# Fitting an antibody to a helical face of PhnG

The site on PhnG, a subunit of alpha-D-ribose 1-methylphosphonate 5-triphosphate synthase, poses a mixed chemical problem. Its helices set nonpolar side chains among charged ones, so a binder has to cover greasy surface without stripping water from charges it cannot pair. The binder here is an antibody Fv, numbered sequentially along each chain. All structures and binding effects described are computed predictions, not laboratory measurements.

Target sequence: MENEQAATAERSAWLGVMSRAHKGELEALANGIVSDVKFERLRAPHVGLVMVRGRAGGTGTVFNLGEMTIARASIRLSDGTVGHGYVQGRDKRKAEMVAIVDALLQQPDRREGILSMVIEPLRLKAEMRRLAVRQKAAATKVEFFTVARGEEFA

Starting design: VH: QVQLVQSGAEVKKPGASVKVSCKASGYDFETYWINWVRQAPRQGLEWMGMILPFVGYTRYAQKFKDRVTMTRDTSTSTVYMELSSLRSEDTAVYYCARGGKGNDYGHLEYWGQGTLVTVSS VL: DIVMTQTPLSLSVTPGQPASISCRSSESLLDSNGKNYLYWYLHKPGQPPQLLIYLGSNRASGVPDRFSGSGSGTDFTLKISRVEAEDVGVYYCMQGRRPRLTFGGGTKVEIK

Predicted starting complex, target first:
């Protein structure tokens, strides 16, 4: 029970890291791994829409908040391991690459290497971007607040 | 053509630090690991660590983790290895080497020319 | 860390005769895709190390075909079918299976 929940959380984490990574970054780190992997497509990579739904007042009617474009792919490795890729937007190649790396990460003898050499660098890059955005937002907020509170002198 | 060019020989006193540079050219600098390997006189090859220039992510050998720092400057395609609290047994030739992509990161095909660091009173 | 053990520590070889170097690892270097993350290097004095064999058995670019690598899992061998004067130096195996790379202790090859 604990191991299944931890494994699911860990898989959700690496899927999230890859989904948020820029395509060029993911390709740069993962292309050498995926390029010589034999796999079959369970479905051709495709772009679809998903409905984002909400519920009014916790018990109220479910309603549509909007639509989100996603690219998705599913593949199977030669040992039967299935990988999935979901990325926001239309990038089918990125979705397929995520699916392949997801499948490889489920293989115990490959997991540590891919986590340390692909996933962790991507996670760190995303963290650096998040910190940079927070710093820029804070600086912009301070400047705007100062200007907005400034008094005109006649 | 892949090329790694290292900084020149250095003489240091015990307790000092040394910073060796390795300038890369001829390939996509950010996506290949750069490894540091040394050889002291009458000793074997010793892996010290590696850095991925993409984000400056590092992995260090256990022996060196408390004294080594690896950094990079992507604008000059240069990596640096700094070894602190130098001892006489740190006298060695220090090499940078480019690793392979993905799981083939131990594929050290391209090497710098080496940098002799001498630690003496 | 994975321990790499080489034998012999040194070899003295008559020119034109074969040489064989053994390398053993404390853990398997074989992955689920059938690749062995084992590398062989030659280090000659005054030169950087030279990659000879990668992934257990593949010759690196420019390496003569008298060099061959074999083995799998924990036991690996480098063979030189006919040793030449230019082959003198110290040979190292190295594992690339775990991110903290480790070298064997080296085997010195000399001409008698």
């Amino acid at each position: 029970m604990e191991n299944e929940q931890a494994a699911t959380a860990e898989r959700s984490a690496w899927l999230g890291v890859m989904s948020r990574a820029h395509k060029g970054e993911l390709e740069a780190l993962a292309n050498g791994i995926v390029s010589d992997v034999k796999f079959e497509r369970l479905r051709a990579p495709h772009v679809g829409l998903v409905m984002v739904r909400g519920r009014a007042g916790g018990t109220g009617t479910v309603f549509n908040l909007g639509e989100m474009t996603i690219a998705r792919a599913s593949i199977r490795l030669s040992d039967g391991t299935v990988g999935h890729g979901y990325v926001q937007g239309r990038d089918k190649r990125k979705a397929e690459m995520v699916a392949i790396v997801d499948a490889l990460l489920q293989q115990p003898d490959r997991r540590e290497g891919i986590l340390s050499m692909v996933i962790e660098p991507l996670r760190l890059k995303a963290e650096m971007r998040r910190l940079a955005v927070r710093q820029k937002a804070a600086a912009t907020k301070v400047e705007f607040f100062t200007v907005a509170r400034g008094e005109e002198f006649a | 053509q892949v090329q790694l060019v290292q900084s020149g020989a250095e003489v240091k006193k015990p307790g000092a630090s040394v910073k060796v540079s390795c300038k890369a050219s001829g390939y996509d600098f950010e996506t290949y690991w750069i490894n540091w390997v040394r050889q002291a006189p009458r000793q074997g090859l010793e892996w010290m660590g590696m850095i991925l220039p993409f984000v400056g992510y590092t992995r260090y050998a256990q022996k060196f983790k408390d004294r080594v720092t690896m950094t990079r400057d992507t604008s000059t395609s240069t990596v640096y290895m700094e070894l602190s609290s130098l001892r006489s047994e740190d006298t060695a030739v220090y090499y940078c080497a480019r690793g392979g992509k993905g799981n083939d990161y131990g594929h050290l095909e391209y090497w710098g020319q080496g940098t002799l660091v001498t630690v003496s009173s | 860390d994975i321990v790499m053990t080489q034998t012999p520590l040194s070899l003295s070889v008559t020119p034109g005769q074969p040489a064989s170097i053994s390398c053993r690892s404390s853990e398997s270097l074989l992955d689920s895709n059938g690749k062995n993350y084992l590398y062989w290097y030659l280090h000659k004095p005054g030169q950087p190390p030279q990659l000879l064999i990668y992934l257990g058995s593949n010759r690196a670019s420019g390496v003569p075909d008298r060099f061959s690598g074999s083995g799998s899992g924990t036991d690996f061998t480098l063979k030189i079918s006919r040793v030449e004067a230019e082959d003198v130096g110290v040979y190292y195996c190295m594992q690339g299976r775990r991110p903290r790379l480790t070298f064997g202790g080296g085997t010195k090859v000399e001409i008698k």

Each variant is built on the current lead, the best design so far, and compared with it.

## The charged rim and the helical face

After light-chain R to K at position 98, is the binder expected to attach better than before?

Prediction: No, about as before. Arginine only grazes target E112, and lysine finds no lasting partner. The edit preserves positive charge at a marginal contact, which may be why little changes. The starting design remains the current lead.

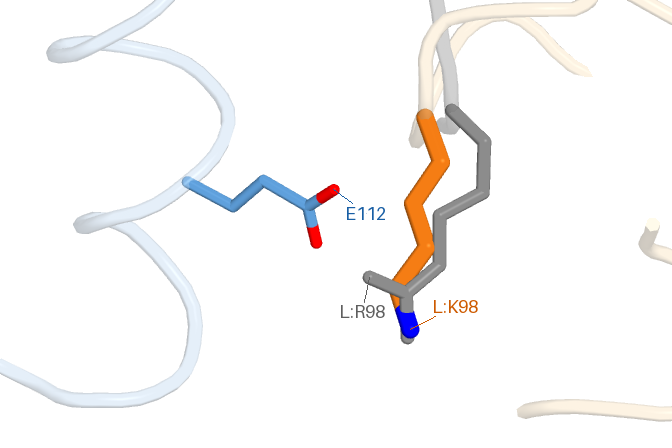
Light-chain R to K at position 98 beside target E112, with the old side chain gray, the new one orange and target residues blue. Only one of the repeated predictions is pictured each time, with dashes for its possible hydrogen bonds; some don't hold up in repeat predictions, and the text doesn't count them.

Up, down or flat: where does modelled binding go after heavy-chain V to A at position 55 and light-chain N to Y at position 33?

Prediction: Up. Valine lies against target P121, K125 and M128, while the smaller alanine meets L124 and K125. Asparagine hardly reaches target R110, whereas tyrosine rests on L104 and R110 and hydrogen-bonds to Q107, as its ring and hydroxyl allow. Light-chain S32 loses its own bond to that glutamine, and heavy-chain F54 gains a backbone hydrogen bond with target K125. Either edit could be responsible, and both are carried forward.

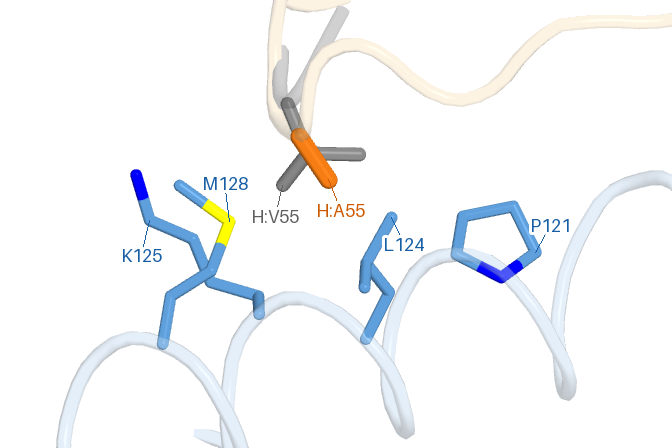
Heavy-chain V to A at position 55, with target P121, L124, K125 and M128.

Do heavy-chain W to L at position 33 and F to K at position 54 sacrifice predicted binding strength?

Prediction: Yes, a great deal. In the current lead, tryptophan touches target M117, and phenylalanine sits among target E25, L29, P121, L122 and K125. The variant cannot be placed reliably, so its contacts are unknown. Lysine's charge may suit the leucines and proline poorly, but neither edit is isolated. Both are dropped.

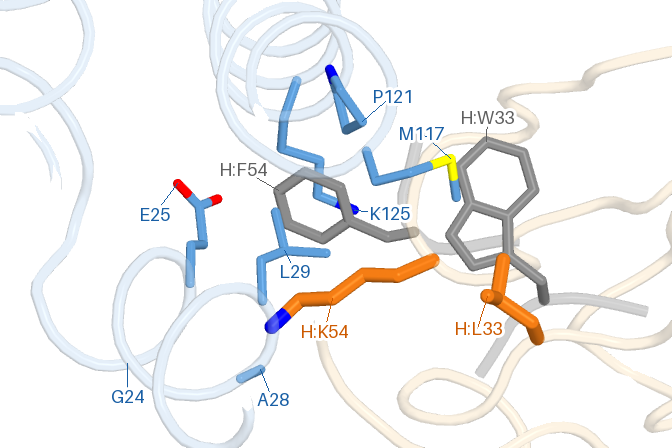
Heavy-chain W to L at position 33 and F to K at position 54, with target E25, L29, M117, P121 and K125.

How does a variant with heavy-chain Y to M at position 57 and N to D at position 103 fare against the current lead?

Prediction: It fares worse. Methionine retains tyrosine's contacts with target E120 and P121 but misses L124, and heavy-chain A55 slips off target K125. Where asparagine only brushes target I33, R110 and I114, aspartate leans on I33 and forms a salt bridge with R110. Lost packing may outweigh the new charge pair. Neither edit is kept.

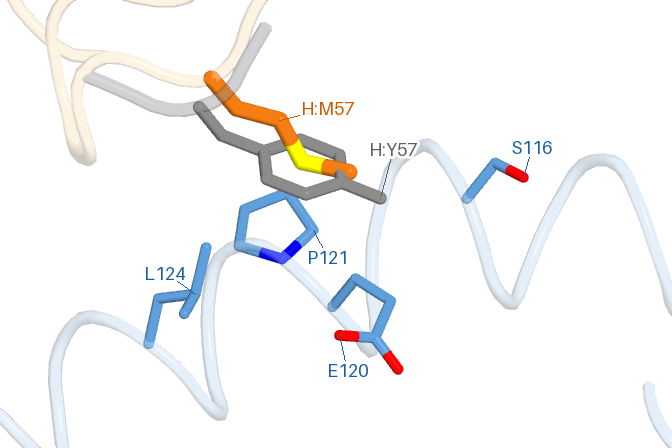
Heavy-chain Y to M at position 57, with target S116, E120, P121 and L124.

## The CDR-H2 and CDR-L1 loops

Would heavy-chain F to W at position 54 with light-chain S to Y at position 32 be expected to mature affinity?

Prediction: No, affinity erodes sharply. Phenylalanine fits between target L29, P121 and their neighbours, while serine hydrogen-bonds to target D109. Both replacements are larger and might crowd these sites, but no dependable complex emerges to show it. The current lead stands.

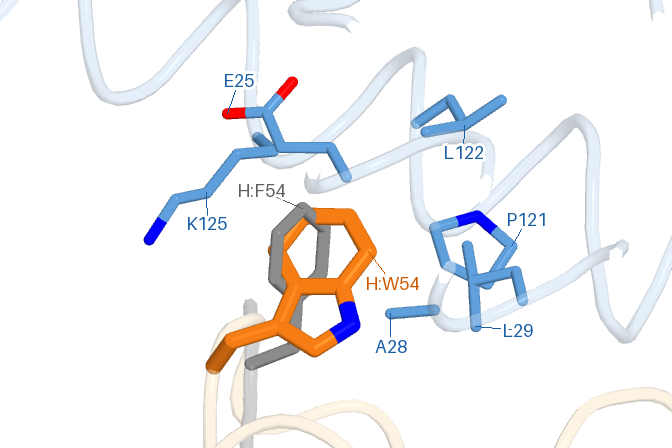
Heavy-chain F to W at position 54, with target E25, L29, P121, L122 and K125.

Does modelled attachment improve after heavy-chain L to R at position 52 and light-chain S to G at position 32?

Prediction: No, the binder attaches far less well. Leucine covers target L29 and P121, nonpolar surface that offers arginine no countercharge. Glycine lacks the hydroxyl that serine can offer target D109. Either could matter, and the variant's placement is too uncertain to say more. Both edits are discarded.

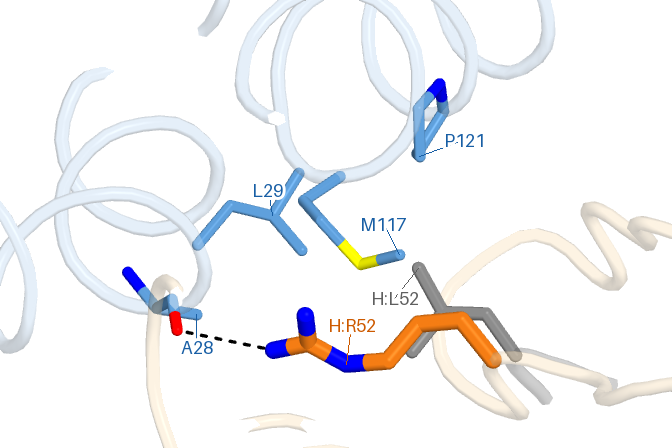
Heavy-chain L to R at position 52, with target A28, L29, M117 and P121.

Is computed binding up, down or flat after heavy-chain L to F at position 52 and light-chain D to Y at position 31?

Prediction: Down, by a wide margin. Aromatic rings replace a leucine lying against target L29 and P121 and an aspartate salt-bridged to target R110. Added bulk is a possible cause, though there is no trustworthy bound arrangement to inspect. The current lead is unchanged.

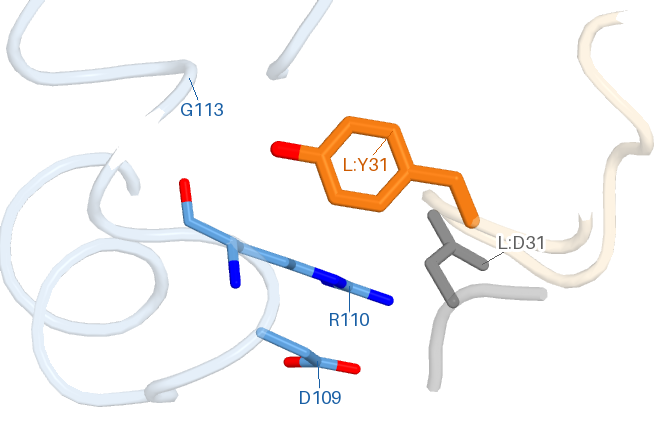
Light-chain D to Y at position 31, with target D109, R110 and G113.

## The surface around target I33 and R110

Does heavy-chain N to L at position 103 cost predicted binding strength?

Prediction: No, strength improves. Asparagine merely skims target I33, R110 and I114, while leucine settles against I33 and G113. A nonpolar side chain probably suits the isoleucine and the backbone that glycine leaves exposed. Although heavy-chain L52 loses touch with target L29, this variant becomes the current lead.

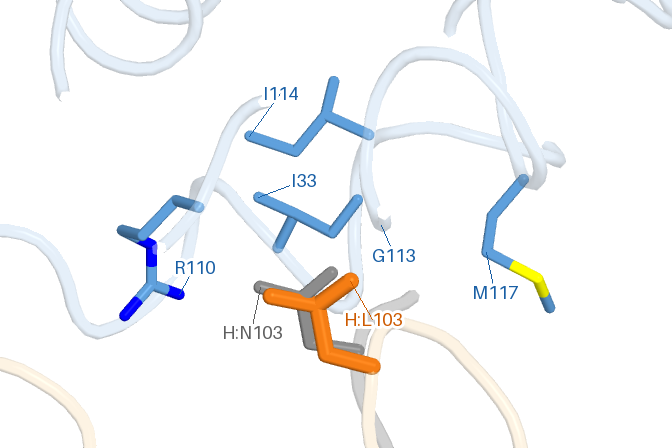
Heavy-chain N to L at position 103, with target I33, R110, G113 and I114.

How does light-chain D to Y at position 31 fare as the only edit to the current lead?

Prediction: It fares worse. Tyrosine trades the salt bridge with target R110 for packing against D109 and R110 and hydrogen bonds to their backbones. Meanwhile, light-chain S32 loses its bonds to target D109, and light-chain Y33 leaves target L104. The ring seems to make its contacts at its neighbours' expense, and it is not kept.

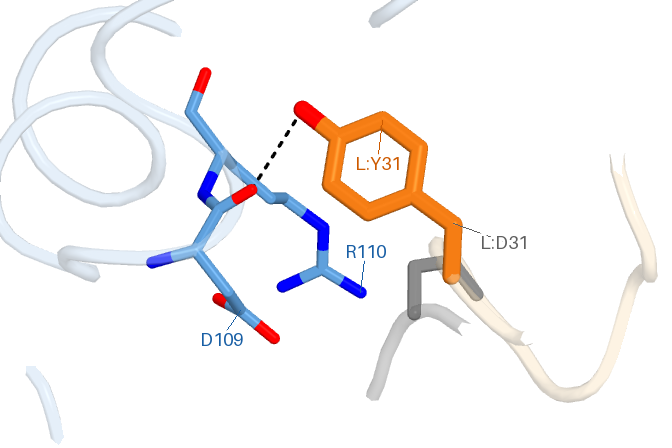
Light-chain D to Y at position 31, with target D109 and R110.

Would heavy-chain L to G at position 103 count as maturing the computed affinity?

Prediction: No, it erodes affinity. Leucine's packing against target I33 and G113 dwindles to a faint touch on I33, and light-chain D31 loses its salt bridge with target R110. Glycine probably leaves the patch uncovered and may loosen the loop. Leucine stays.

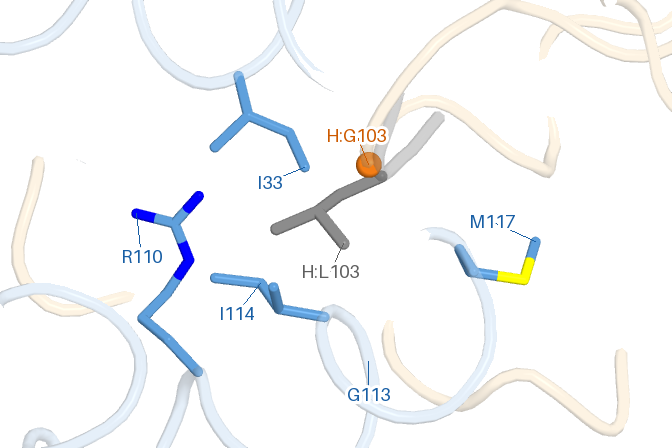
Heavy-chain L to G at position 103, with target I33, R110 and G113.

With heavy-chain L to Y at position 52 and L to N at position 103, is the binder predicted to attach better?

Prediction: No, it attaches much less well. The first leucine contacts target P121, and the second I33 and G113; their replacements cannot be located with confidence. Asparagine undoes an earlier gain, yet earlier leads dock with it, so tyrosine probably adds trouble of its own. Both leucines remain.

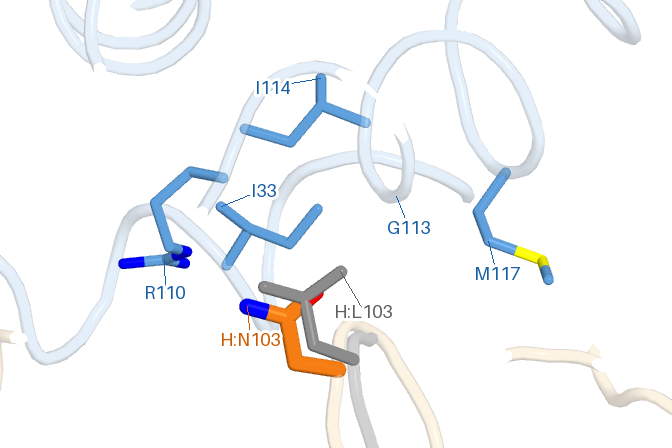
Heavy-chain L to N at position 103, with target I33, R110, G113 and I114.

Up, down or flat: what is expected of binding after heavy-chain L to E at position 103 and light-chain R to K at position 97?

Prediction: Down. Glutamate keeps contact with target I33 and pairs with R110, but gives up G113. Arginine lies against target D109 and hydrogen-bonds to its backbone, whereas the shorter lysine scarcely reaches it. The new salt bridge apparently fails to repay the combined losses, and neither edit is retained.

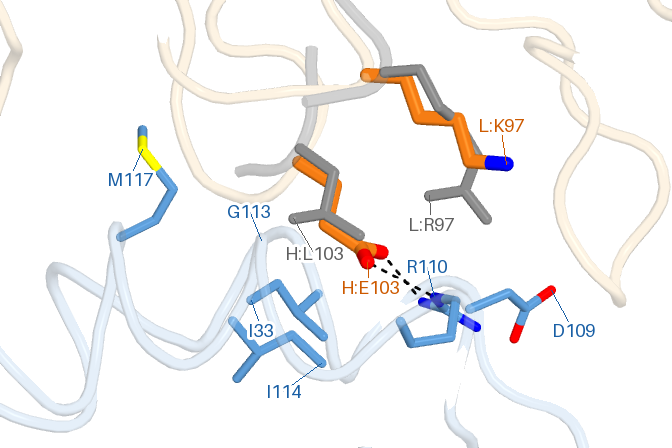
Heavy-chain L to E at position 103 and light-chain R to K at position 97, with target I33, D109, R110 and G113.

## Along the target stretch from D109 to K125

Does heavy-chain W to T at position 33 sacrifice modelled binding strength?

Prediction: No, strength improves. Tryptophan rests on target M117, which threonine hardly touches. Heavy-chain F54 also loses its backbone hydrogen bond with target K125, and light-chain Y33 its contact with target L104. These contact changes do not explain the gain. Threonine joins the current lead.

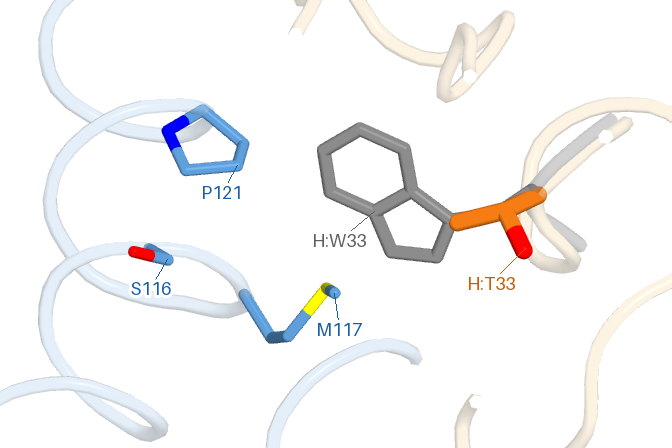
Heavy-chain W to T at position 33, with target S116, M117 and P121.

How does heavy-chain F to W at position 54, by itself, fare against the current lead?

Prediction: It fares worse. Tryptophan preserves phenylalanine's contacts with target E25, L29, P121 and K125 but misses L122. The larger ring may be unable to seat as deeply, and phenylalanine stays.

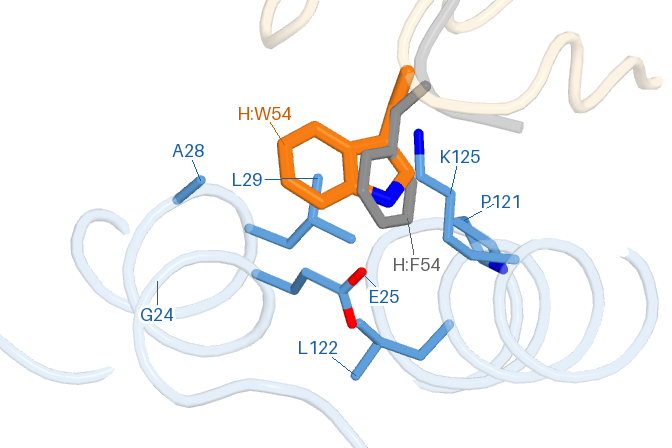
Heavy-chain F to W at position 54, with target E25, L29, P121, L122 and K125.

Would light-chain D to L at position 31 be expected to mature affinity?

Prediction: No, affinity stays about flat. Leucine rests against target D109 instead of pairing with R110. Light-chain Y33 regains target L104, while light-chain R97 loses its hydrogen bond, salt bridge and packing with target D109. New nonpolar contact may offset the polar losses. The current lead keeps aspartate.

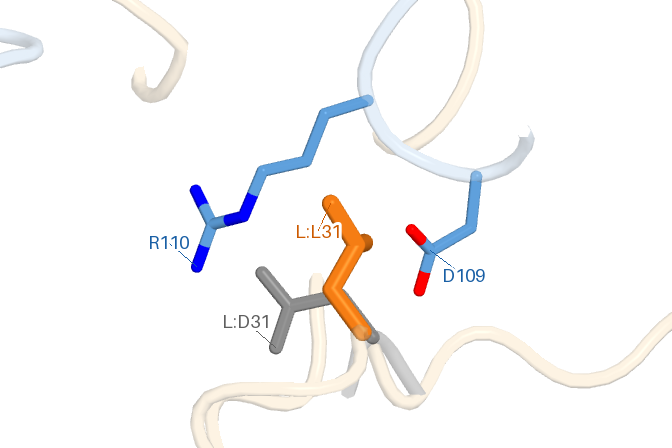
Light-chain D to L at position 31, with target D109 and R110.

## The whole interface

The best design carries heavy-chain W to T at position 33, V to A at position 55 and N to L at position 103, plus light-chain N to Y at position 33. It is predicted to bind far better than the starting design, and its interface is modelled with confidence.

Final design: VH: QVQLVQSGAEVKKPGASVKVSCKASGYDFETYTINWVRQAPRQGLEWMGMILPFAGYTRYAQKFKDRVTMTRDTSTSTVYMELSSLRSEDTAVYYCARGGKGLDYGHLEYWGQGTLVTVSS VL: DIVMTQTPLSLSVTPGQPASISCRSSESLLDSYGKNYLYWYLHKPGQPPQLLIYLGSNRASGVPDRFSGSGSGTDFTLKISRVEAEDVGVYYCMQGRRPRLTFGGGTKVEIK

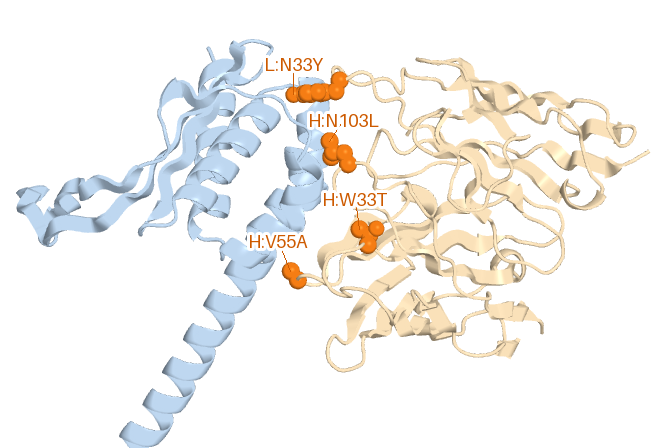
The final complex, with the target pale blue, the binder pale orange and side chains that differ from the start as orange spheres.

On the helical face, the predictions favor well-sized, largely nonpolar side chains. Heavy-chain F54 sits among target L29, P121 and L122, and heavy-chain L103 covers target I33 and G113. Heavy-chain L52, A55 and Y57 line the target stretch from E120 to K125, while heavy-chain M50 and Y105 cover target M117. At heavy-chain position 33, threonine is preferred to tryptophan.

At the rim, the favored design offers polar partners: light-chain S32 and R97 for target D109, light-chain Y33 for target Q107, and light-chain K35 and R98 for target D36 and E112. Light-chain D31 pairs with target R110, although leucine serves about equally there.

The predictions argue against tryptophan at heavy-chain position 54, glycine at heavy-chain position 103 and tyrosine at light-chain position 31. Less certainly, because these appear only in paired edits, they discourage aromatic rings at heavy-chain position 52 and charges at heavy-chain positions 52, 54 and 103.